# A nanobody against the proline-bearing strand of a PsbP-domain protein

A proline in a largely nonpolar strand marked this site on the PsbP C-terminal domain-containing protein from Flavobacteriales, with an acidic helix to one side and aspartates to the other. All structures and binding effects described here were predicted by computation, and none was measured.

Target sequence: MKIKLTTLLLLFISTTLCAQEDWQTFEKDNYSINFPADWVYSDYKPKPTVAFMLYSPEASQKEDLYRESINLTIEELSSADYTLDQYTELVLDQVKKKIPAAKMITALPVSIGDIDAANIVWSADFGNGTVLQFNQLFAIKDRIAYVLTFTSTEAEYNEYIEDVTKTLNSFKFTK

Starting nanobody: DVQLVESGGGLVQPGGSLRLSCAASESISGISYLAWYRQGPGEQRELVAVILRSGYITYADSVKGRFTISRDNAKNMVYLLMSNLRPEDTAVYYCNRGASRPWGQGTQVTVSS

Modelled complex:
Amino acid sequence: MKIKLTTLLLLFISTTLCAQEDWQTFEKDNYSINFPADWVYSDYKPKPTVAFMLYSPEASQKEDLYRESINLTIEELSSADYTLDQYTELVLDQVKKKIPAAKMITALPVSIGDIDAANIVWSADFGNGTVLQFNQLFAIKDRIAYVLTFTSTEAEYNEYIEDVTKTLNSFKFTK
Amino acid sequence: DVQLVESGGGLVQPGGSLRLSCAASESISGISYLAWYRQGPGEQRELVAVILRSGYITYADSVKGRFTISRDNAKNMVYLLMSNLRPEDTAVYYCNRGASRPWGQGTQVTVSS
Repeated sequence: MKIKLTTLLLLFISTTLCAQEDWQTFEKDNYSINFPADWVYSDYKPKPTVAFMLYSPEASQKEDLYRESINLTIEELSSADYTLDQYTELVLDQVKKKIPAAKMITALPVSIGDIDAANIVWSADFGNGTVLQFNQLFAIKDRIAYVLTFTSTEAEYNEYIEDVTKTLNSFKFTK
Repeated sequence: DVQLVESGGGLVQPGGSLRLSCAASESISGISYLAWYRQGPGEQRELVAVILRSGYITYADSVKGRFTISRDNAKNMVYLLMSNLRPEDTAVYYCNRGASRPWGQGTQVTVSS
């Protein structure tokens, strides 16, 4: 039971007029991200490219055994000439080929600081009647693809998306 | 970088139609995102429509059902067909390939009686 250590850290948070609970900041190597105080950071790596997982606070209470998550994957690209345009089309083609039931919802150009980035939202029924929805933010920097992915059920997506959008938009390169 | 030049703006009555054009200085066939943005008087620039090379299209809610984005890779052109125009559509319209790229001169659209 490590609540004591977490409580000590929260007690050092300076509160001012109208201040609320601060979000957590994670900083590693050349990037940082902010996420809600009650989300859980994990070093669990289901694949070697996963840098970290963030889990929703409500996952263990859901009866359908699903826990909403945000992950970051980091992958060195095999070609120095890979552009964001080429990578975006590769991602879209892979989703279409591997997941015939996928439905693209939005695809938008965005930025991470002064770096071009892409945001795509899509959903799919994986054959169990449960539809999953994905919100992905990705960019290429120094021949490395950085991909943030939020995953939830379609039914619960809107419950989380306000905080998730703030989390994704907080991602920045620090070097 | 590719140069994108907007044209086709003008003065139009409410309920009218107008087609904006975006001419590229070089091939757009390798460009994934092409988009129209607009900036009204005293407003922030906002996204209007996006078209990907793969054919996926996203519209801002305020223009859905009234505006149509298209691209012609053979002619290196992006278009915005605006129908049922309203005074709140009055803005300078810009074409761009990325949110962090330099902006062109734009083309003025004015919807007024």

Residues are numbered sequentially along each chain, without antibody numbering. Every substitution was in the nanobody, and each mutant was built on and compared with the baseline, the best design up to that point.

## The rim of the site

The first mutant was S54M+A99T. In CDR2, S54 had grazed the target's helix at E89 and L92, while A99 in CDR3 rested on target V110. Predicted binding was weaker. M54 lay against target E89, L92 and D93, but T99 only skimmed P109, V110, S111 and D116. The branched threonine may have sat less snugly than alanine.

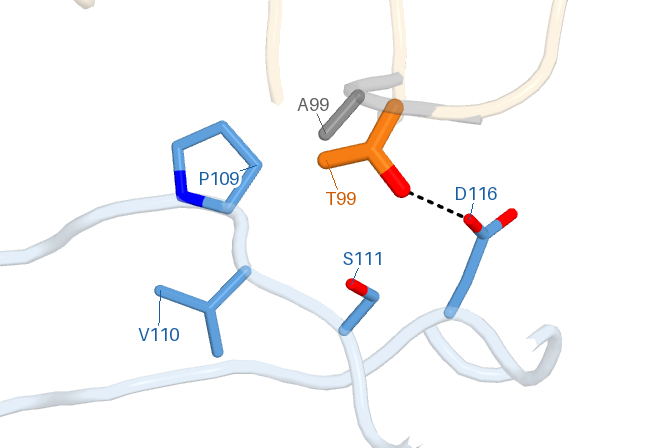
A99T beside target P109, V110, S111 and D116, with the old binder overlaid on the new pose (old side chain gray, new orange, target blue). Throughout, dashed lines are the polar contacts of just the one model drawn; the text follows the consensus of the predictions, so the two can differ.

Y56R+R101I replaced a CDR2 tyrosine lying against target M104 and a CDR3 arginine salt-bridged to target D116. Predicted affinity fell sharply. No reliable pose emerged, but putting a charge beside methionine and removing one beside aspartate could both have been costly.

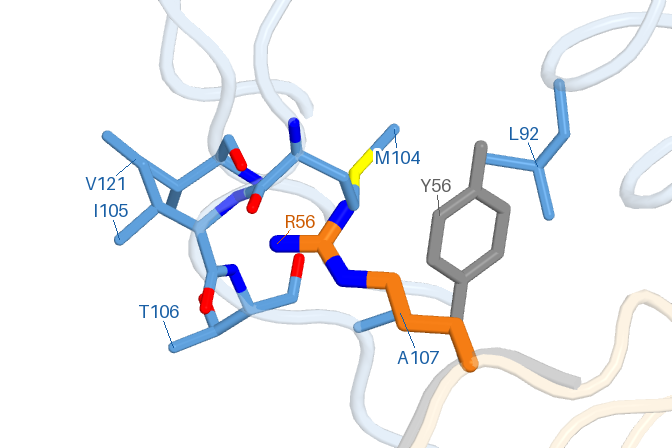
Y56R near target M104 to A107, with the mutant overlaid on the earlier pose.

In G30E+S54R+S100D, G30 had brushed target D85 and S54 the same helix, whereas S100 hydrogen-bonded to target D116 through side chain and backbone. The combination was predicted to be severely damaging. Its placement was uncertain, though the added carboxylates may have been repelled by those aspartates.

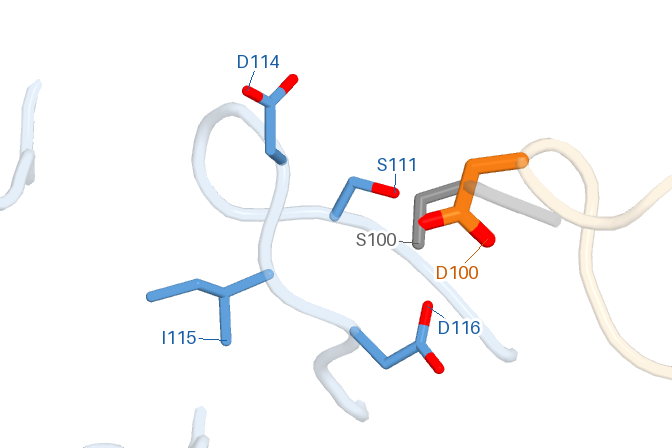
S100D with target S111, D114, I115 and D116.

I31L+S54H altered two peripheral residues, I31 just reaching target D85 and S54 just reaching E89 and L92. Predicted affinity fell. L31 remained marginal and H54 gained a hydrogen bond to target E89, so the contacts did not explain the decline.

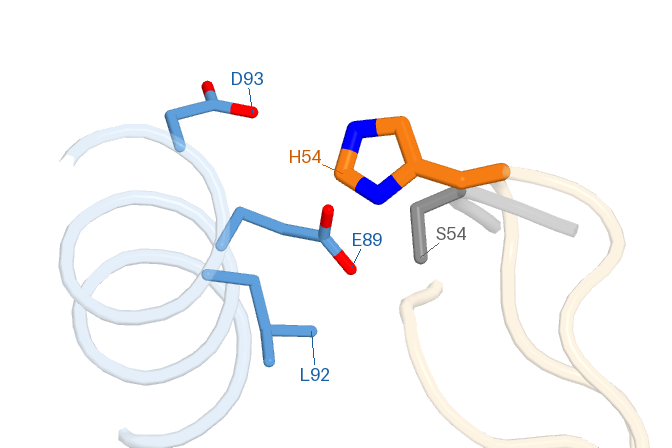
S54H with target E89, L92 and D93.

G30I+I31V+Y56R changed the CDR1 residues at the fringe of target D85, along with the tyrosine on target M104. Binding was predicted to be much weaker, and the complex could not be modelled with confidence. Y56R had now appeared in two such mutants, suggesting a poor match to the methionine, although it was never tested alone.

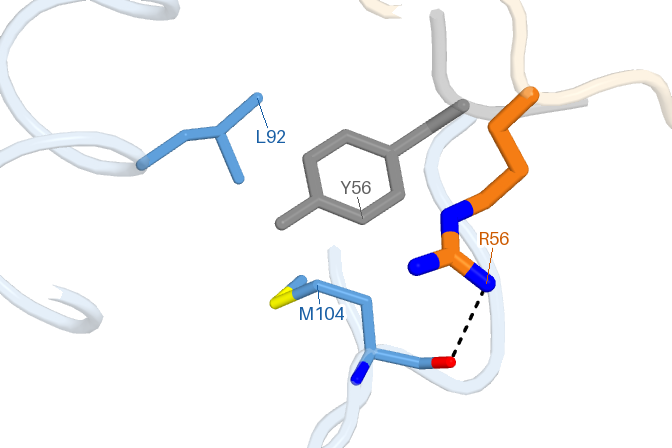
Y56R with target L92 and M104.

## The edge of the strand

S54F+T58I+G98R involved S54, lightly touching the target's helix, and G98, lightly touching target D116. T58 lay against target T106 and L108 and hydrogen-bonded to the backbone of A107. Predicted affinity dropped steeply, with no dependable pose. Isoleucine lacks threonine's hydroxyl, and the bulk added at 54 and 98 may also have interfered.

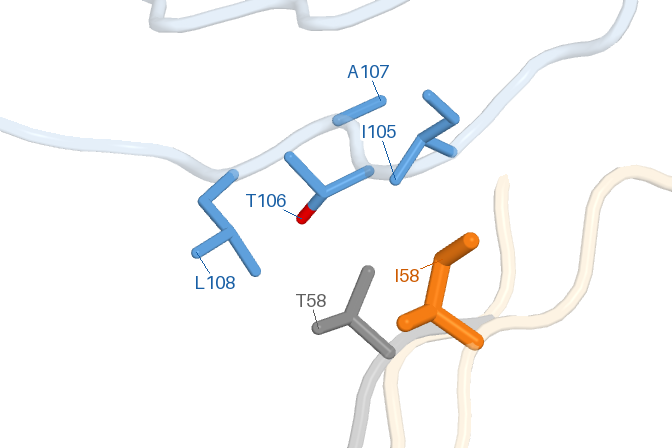
T58I with target I105, T106, A107 and L108.

R53K+Y56F made conservative changes to the arginine against target E89 and the tyrosine against target M104. The pair was predicted to be strongly advantageous and became the baseline. K53 stayed on E89, while F56 extended along target M104, I105, T106 and A107. Without its hydroxyl the ring may have settled more closely onto the strand, though the lysine's share could not be separated.

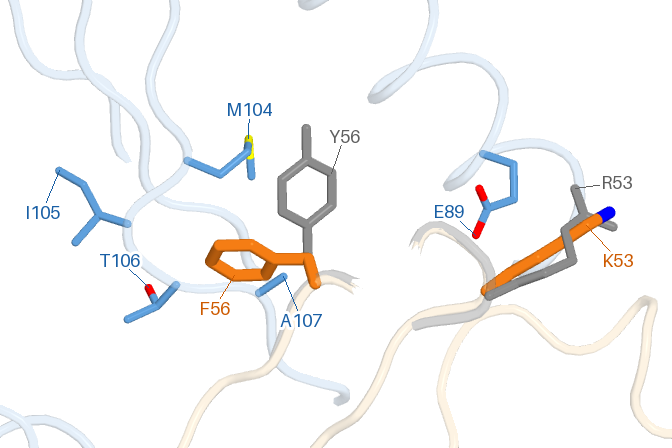
Y56F and R53K with target E89 and M104 to A107, with the old binder overlaid on the new pose.

A35L+R101K enlarged an alanine at the margin of target P109 and exchanged the arginine that lay against and salt-bridged target D116. Predicted binding was far weaker. L35 reached P109 and K101 kept the bridge, but the binder lost its R97 bridge to target D85, its A99 contact with V110 and its S100 backbone bond to D116. The leucine may have crowded the interface and displaced CDR3.

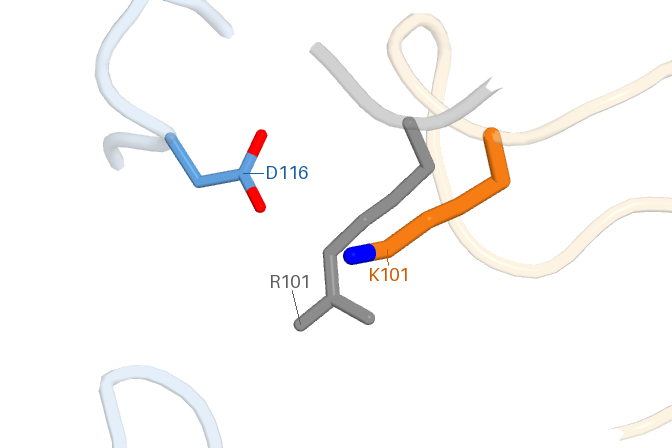
R101K with target D116.

## Between helix and strand

S32L+Y33L+S100R touched both flanks. S32 had hydrogen-bonded to target D85 and E89, Y33 had covered target T88, A107, L108, P109 and A118, and S100 had hydrogen-bonded to target D114 and D116. Predicted affinity rose, and all three substitutions were carried forward.

L32 kept a backbone bond to D85 and leaned on T88, while L33 covered only A107 and L108. R100 salt-bridged D116, bonded to the backbone of D114 and lay along target S111 and I115. The binder's K53 also gained a bridge to E89. Better charge pairing plausibly outweighed the reduced coverage at 33.

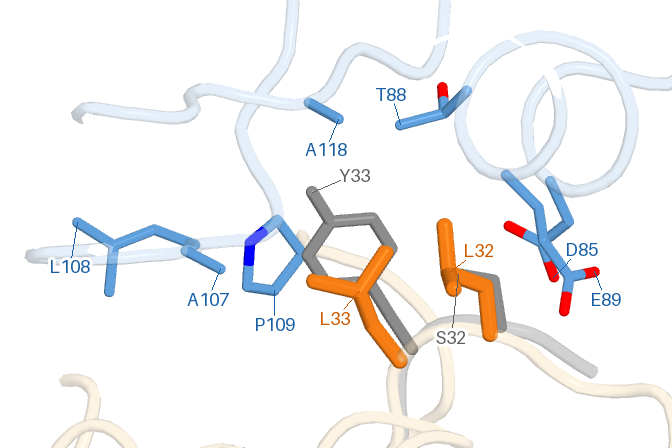
Y33L and S32L with target D85, T88, E89, A107 to P109 and A118.

L32H+T58I replaced the leucine on target D85 and T88 and the threonine bonded to the backbone of target A107. It was predicted to be highly damaging. The nanobody adopted a different pose, with H32 hydrogen-bonded to D85 and T88 and I58 moved to target L92 and K96. Losing the threonine's bond may have released CDR2 from the strand.

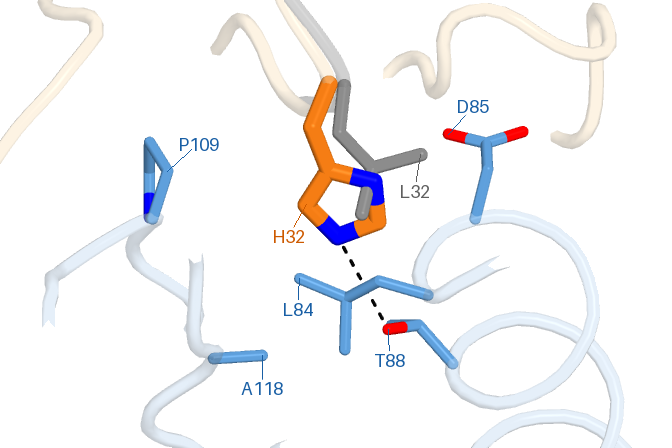
L32H with target L84, D85, T88, P109 and A118, with the old binder overlaid on the new pose.

In L33T+R97Q, the leucine had covered target A107 and L108 and the arginine had salt-bridged target D85. Predicted binding weakened. T33 reached only target P109, and Q97 had no lasting partner. Binder residues L32, L52 and K53 also lost contacts, as though less bulk and less charge had loosened the wider interface.

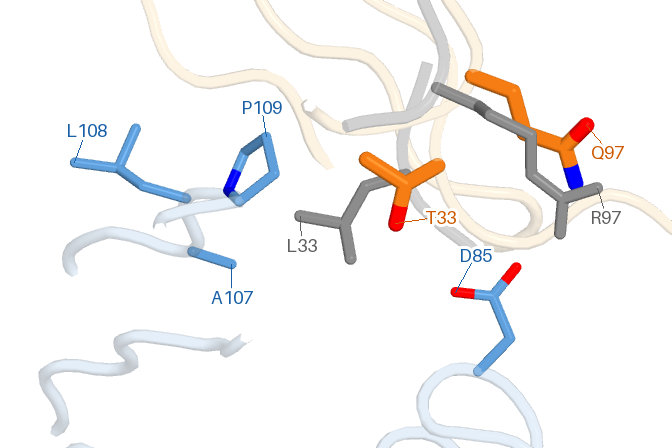
L33T and R97Q with target D85, A107, L108 and P109.

L33F+L52I exchanged the leucine on target A107 and L108 and another on target M104 and A107. Predicted binding was stronger, making this the baseline. F33 spread across target A107, L108, P109 and A118, I52 retained A107, and the binder's R101 gained a bridge to target D114. The ring probably filled the nonpolar patch more completely, although neither substitution was isolated.

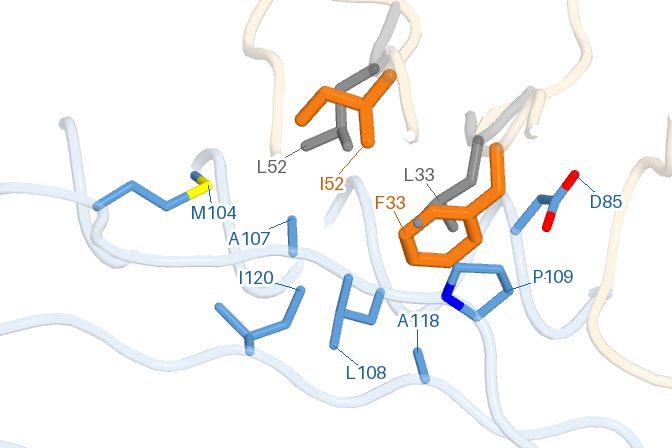
L33F and L52I with target D85, M104, A107 to P109, A118 and I120.

## The proline patch and its neighbours

V50G+F56Y altered the valine on target P109 and the ring along target M104 to A107. Predicted affinity fell a long way. Y56 kept those contacts and added hydrogen bonds to the backbone of M104 and I105, but G50 only grazed target L108. In CDR3, R100 lost its bridge to target D116, and R101 switched from D114 to D116. A cavity beside the proline was a plausible cause.

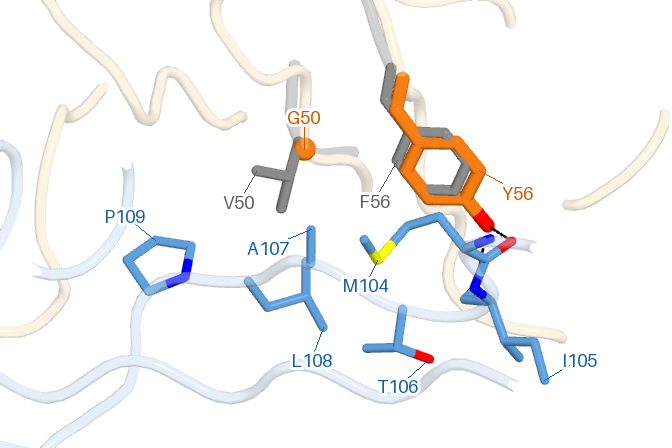
F56Y and V50G with target M104 to P109.

F33Y+R100A changed the ring over target A107 to P109 and A118, and the arginine paired with target D116. The mutant was predicted to be damaging. Y33 kept the patch and added target T88. A100 made a backbone bond to D116, while R101 left D114 to bridge D116. Losing a positive charge here may have mattered more than adding the hydroxyl.

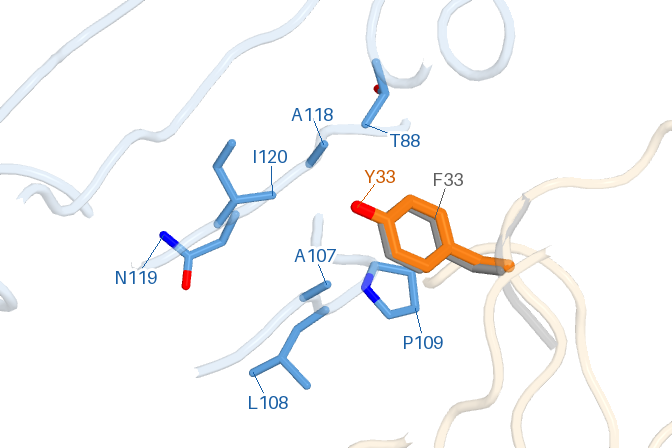
F33Y with target T88, A107 to P109 and A118 to I120.

L32V+F33I+K53R replaced the leucine against target D85, T88 and E89, the ring over the proline patch, and the lysine bridging E89. Much weaker binding was predicted. R53 kept the bridge, but V32 lost E89 and its backbone bond to D85, and I33 touched only target P109. R101 also lost its bridge to target D114. The shorter, β-branched CDR1 side chains seemed to fill the space poorly.

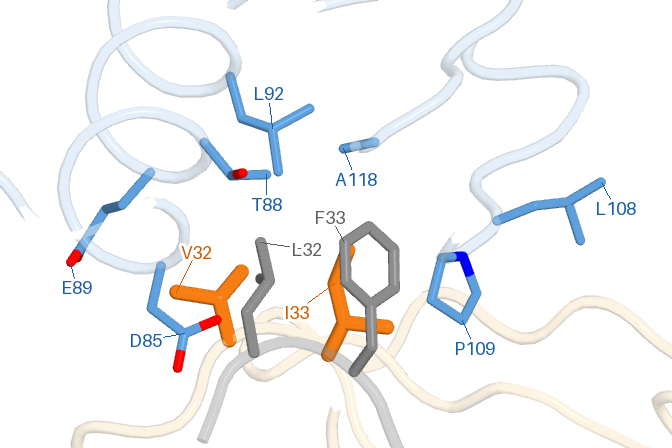
F33I and L32V with target D85, T88, E89, L92, L108, P109 and A118.

In I31V+V50I+F56L, the original residues had respectively skimmed target D85, rested on P109 and followed M104 to A107. Predicted affinity declined. V31 lost contact, I50 added target L108, and L56 no longer reached A107. Elsewhere, L32 lost its backbone bond to target D85, F33 left A118 and framework L47 left L108. Extra bulk at 50 or shorter reach at 56 may have shifted the fit.

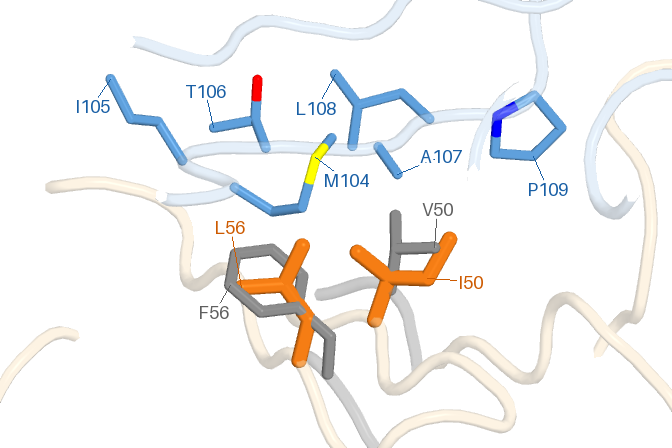
F56L and V50I with target M104 to P109.

L32P+F33Y+F56Y changed the leucine whose backbone bonded to target D85, plus the rings over target P109 and along M104 to A107. The set was predicted to be very damaging and gave no trustworthy pose. Both tyrosines had been accommodated in other models, so suspicion fell on proline, which lacks a backbone NH and could have distorted CDR1.

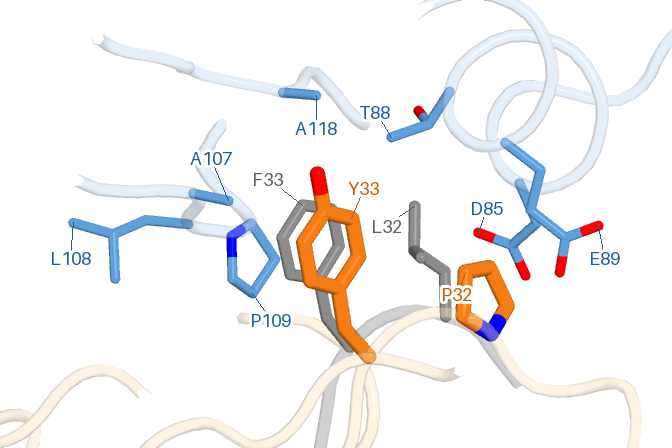
F33Y and L32P with target D85, T88, E89, A107 to P109 and A118.

## The interface as a whole

The best design was the L33F+L52I mutant, which differed from the start by S32L+Y33F+L52I+R53K+Y56F+S100R. Its predicted binding was far stronger than that of the starting nanobody, and its interface was modelled with confidence.

Final nanobody: DVQLVESGGGLVQPGGSLRLSCAASESISGILFLAWYRQGPGEQRELVAVIIKSGFITYADSVKGRFTISRDNAKNMVYLLMSNLRPEDTAVYYCNRGARRPWGQGTQVTVSS

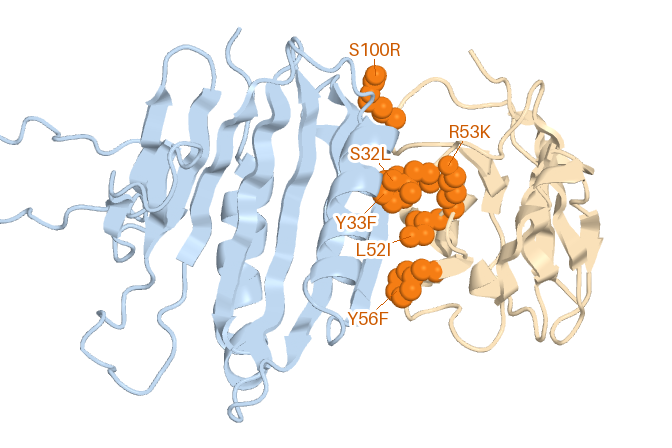
The final complex, with the target pale blue, the binder pale orange and side chains differing from the start as orange spheres.

The predictions favored a nonpolar centre with positively charged flanks. Binder F33 and F56 covered the target strand from M104 to P109, supported by L47, V50 and I52, while T58 supplied a hydrogen bond to its backbone. L32 held the target's helix through side-chain contact and a backbone bond to D85, and a small A99 sat on target V110. Binder K53, R97, R100 and R101 paired with target E89, D85, D116 and D114, respectively.

Because substitutions came in groups, the cautions were inferences. The predictions disfavored mutants with acidic residues near the target's aspartates or fewer arginines in CDR3, as well as those with proline at binder position 32, β-branched residues at 33, glycine at 50, arginine at 56, isoleucine at 58 or added bulk at 35 and 54.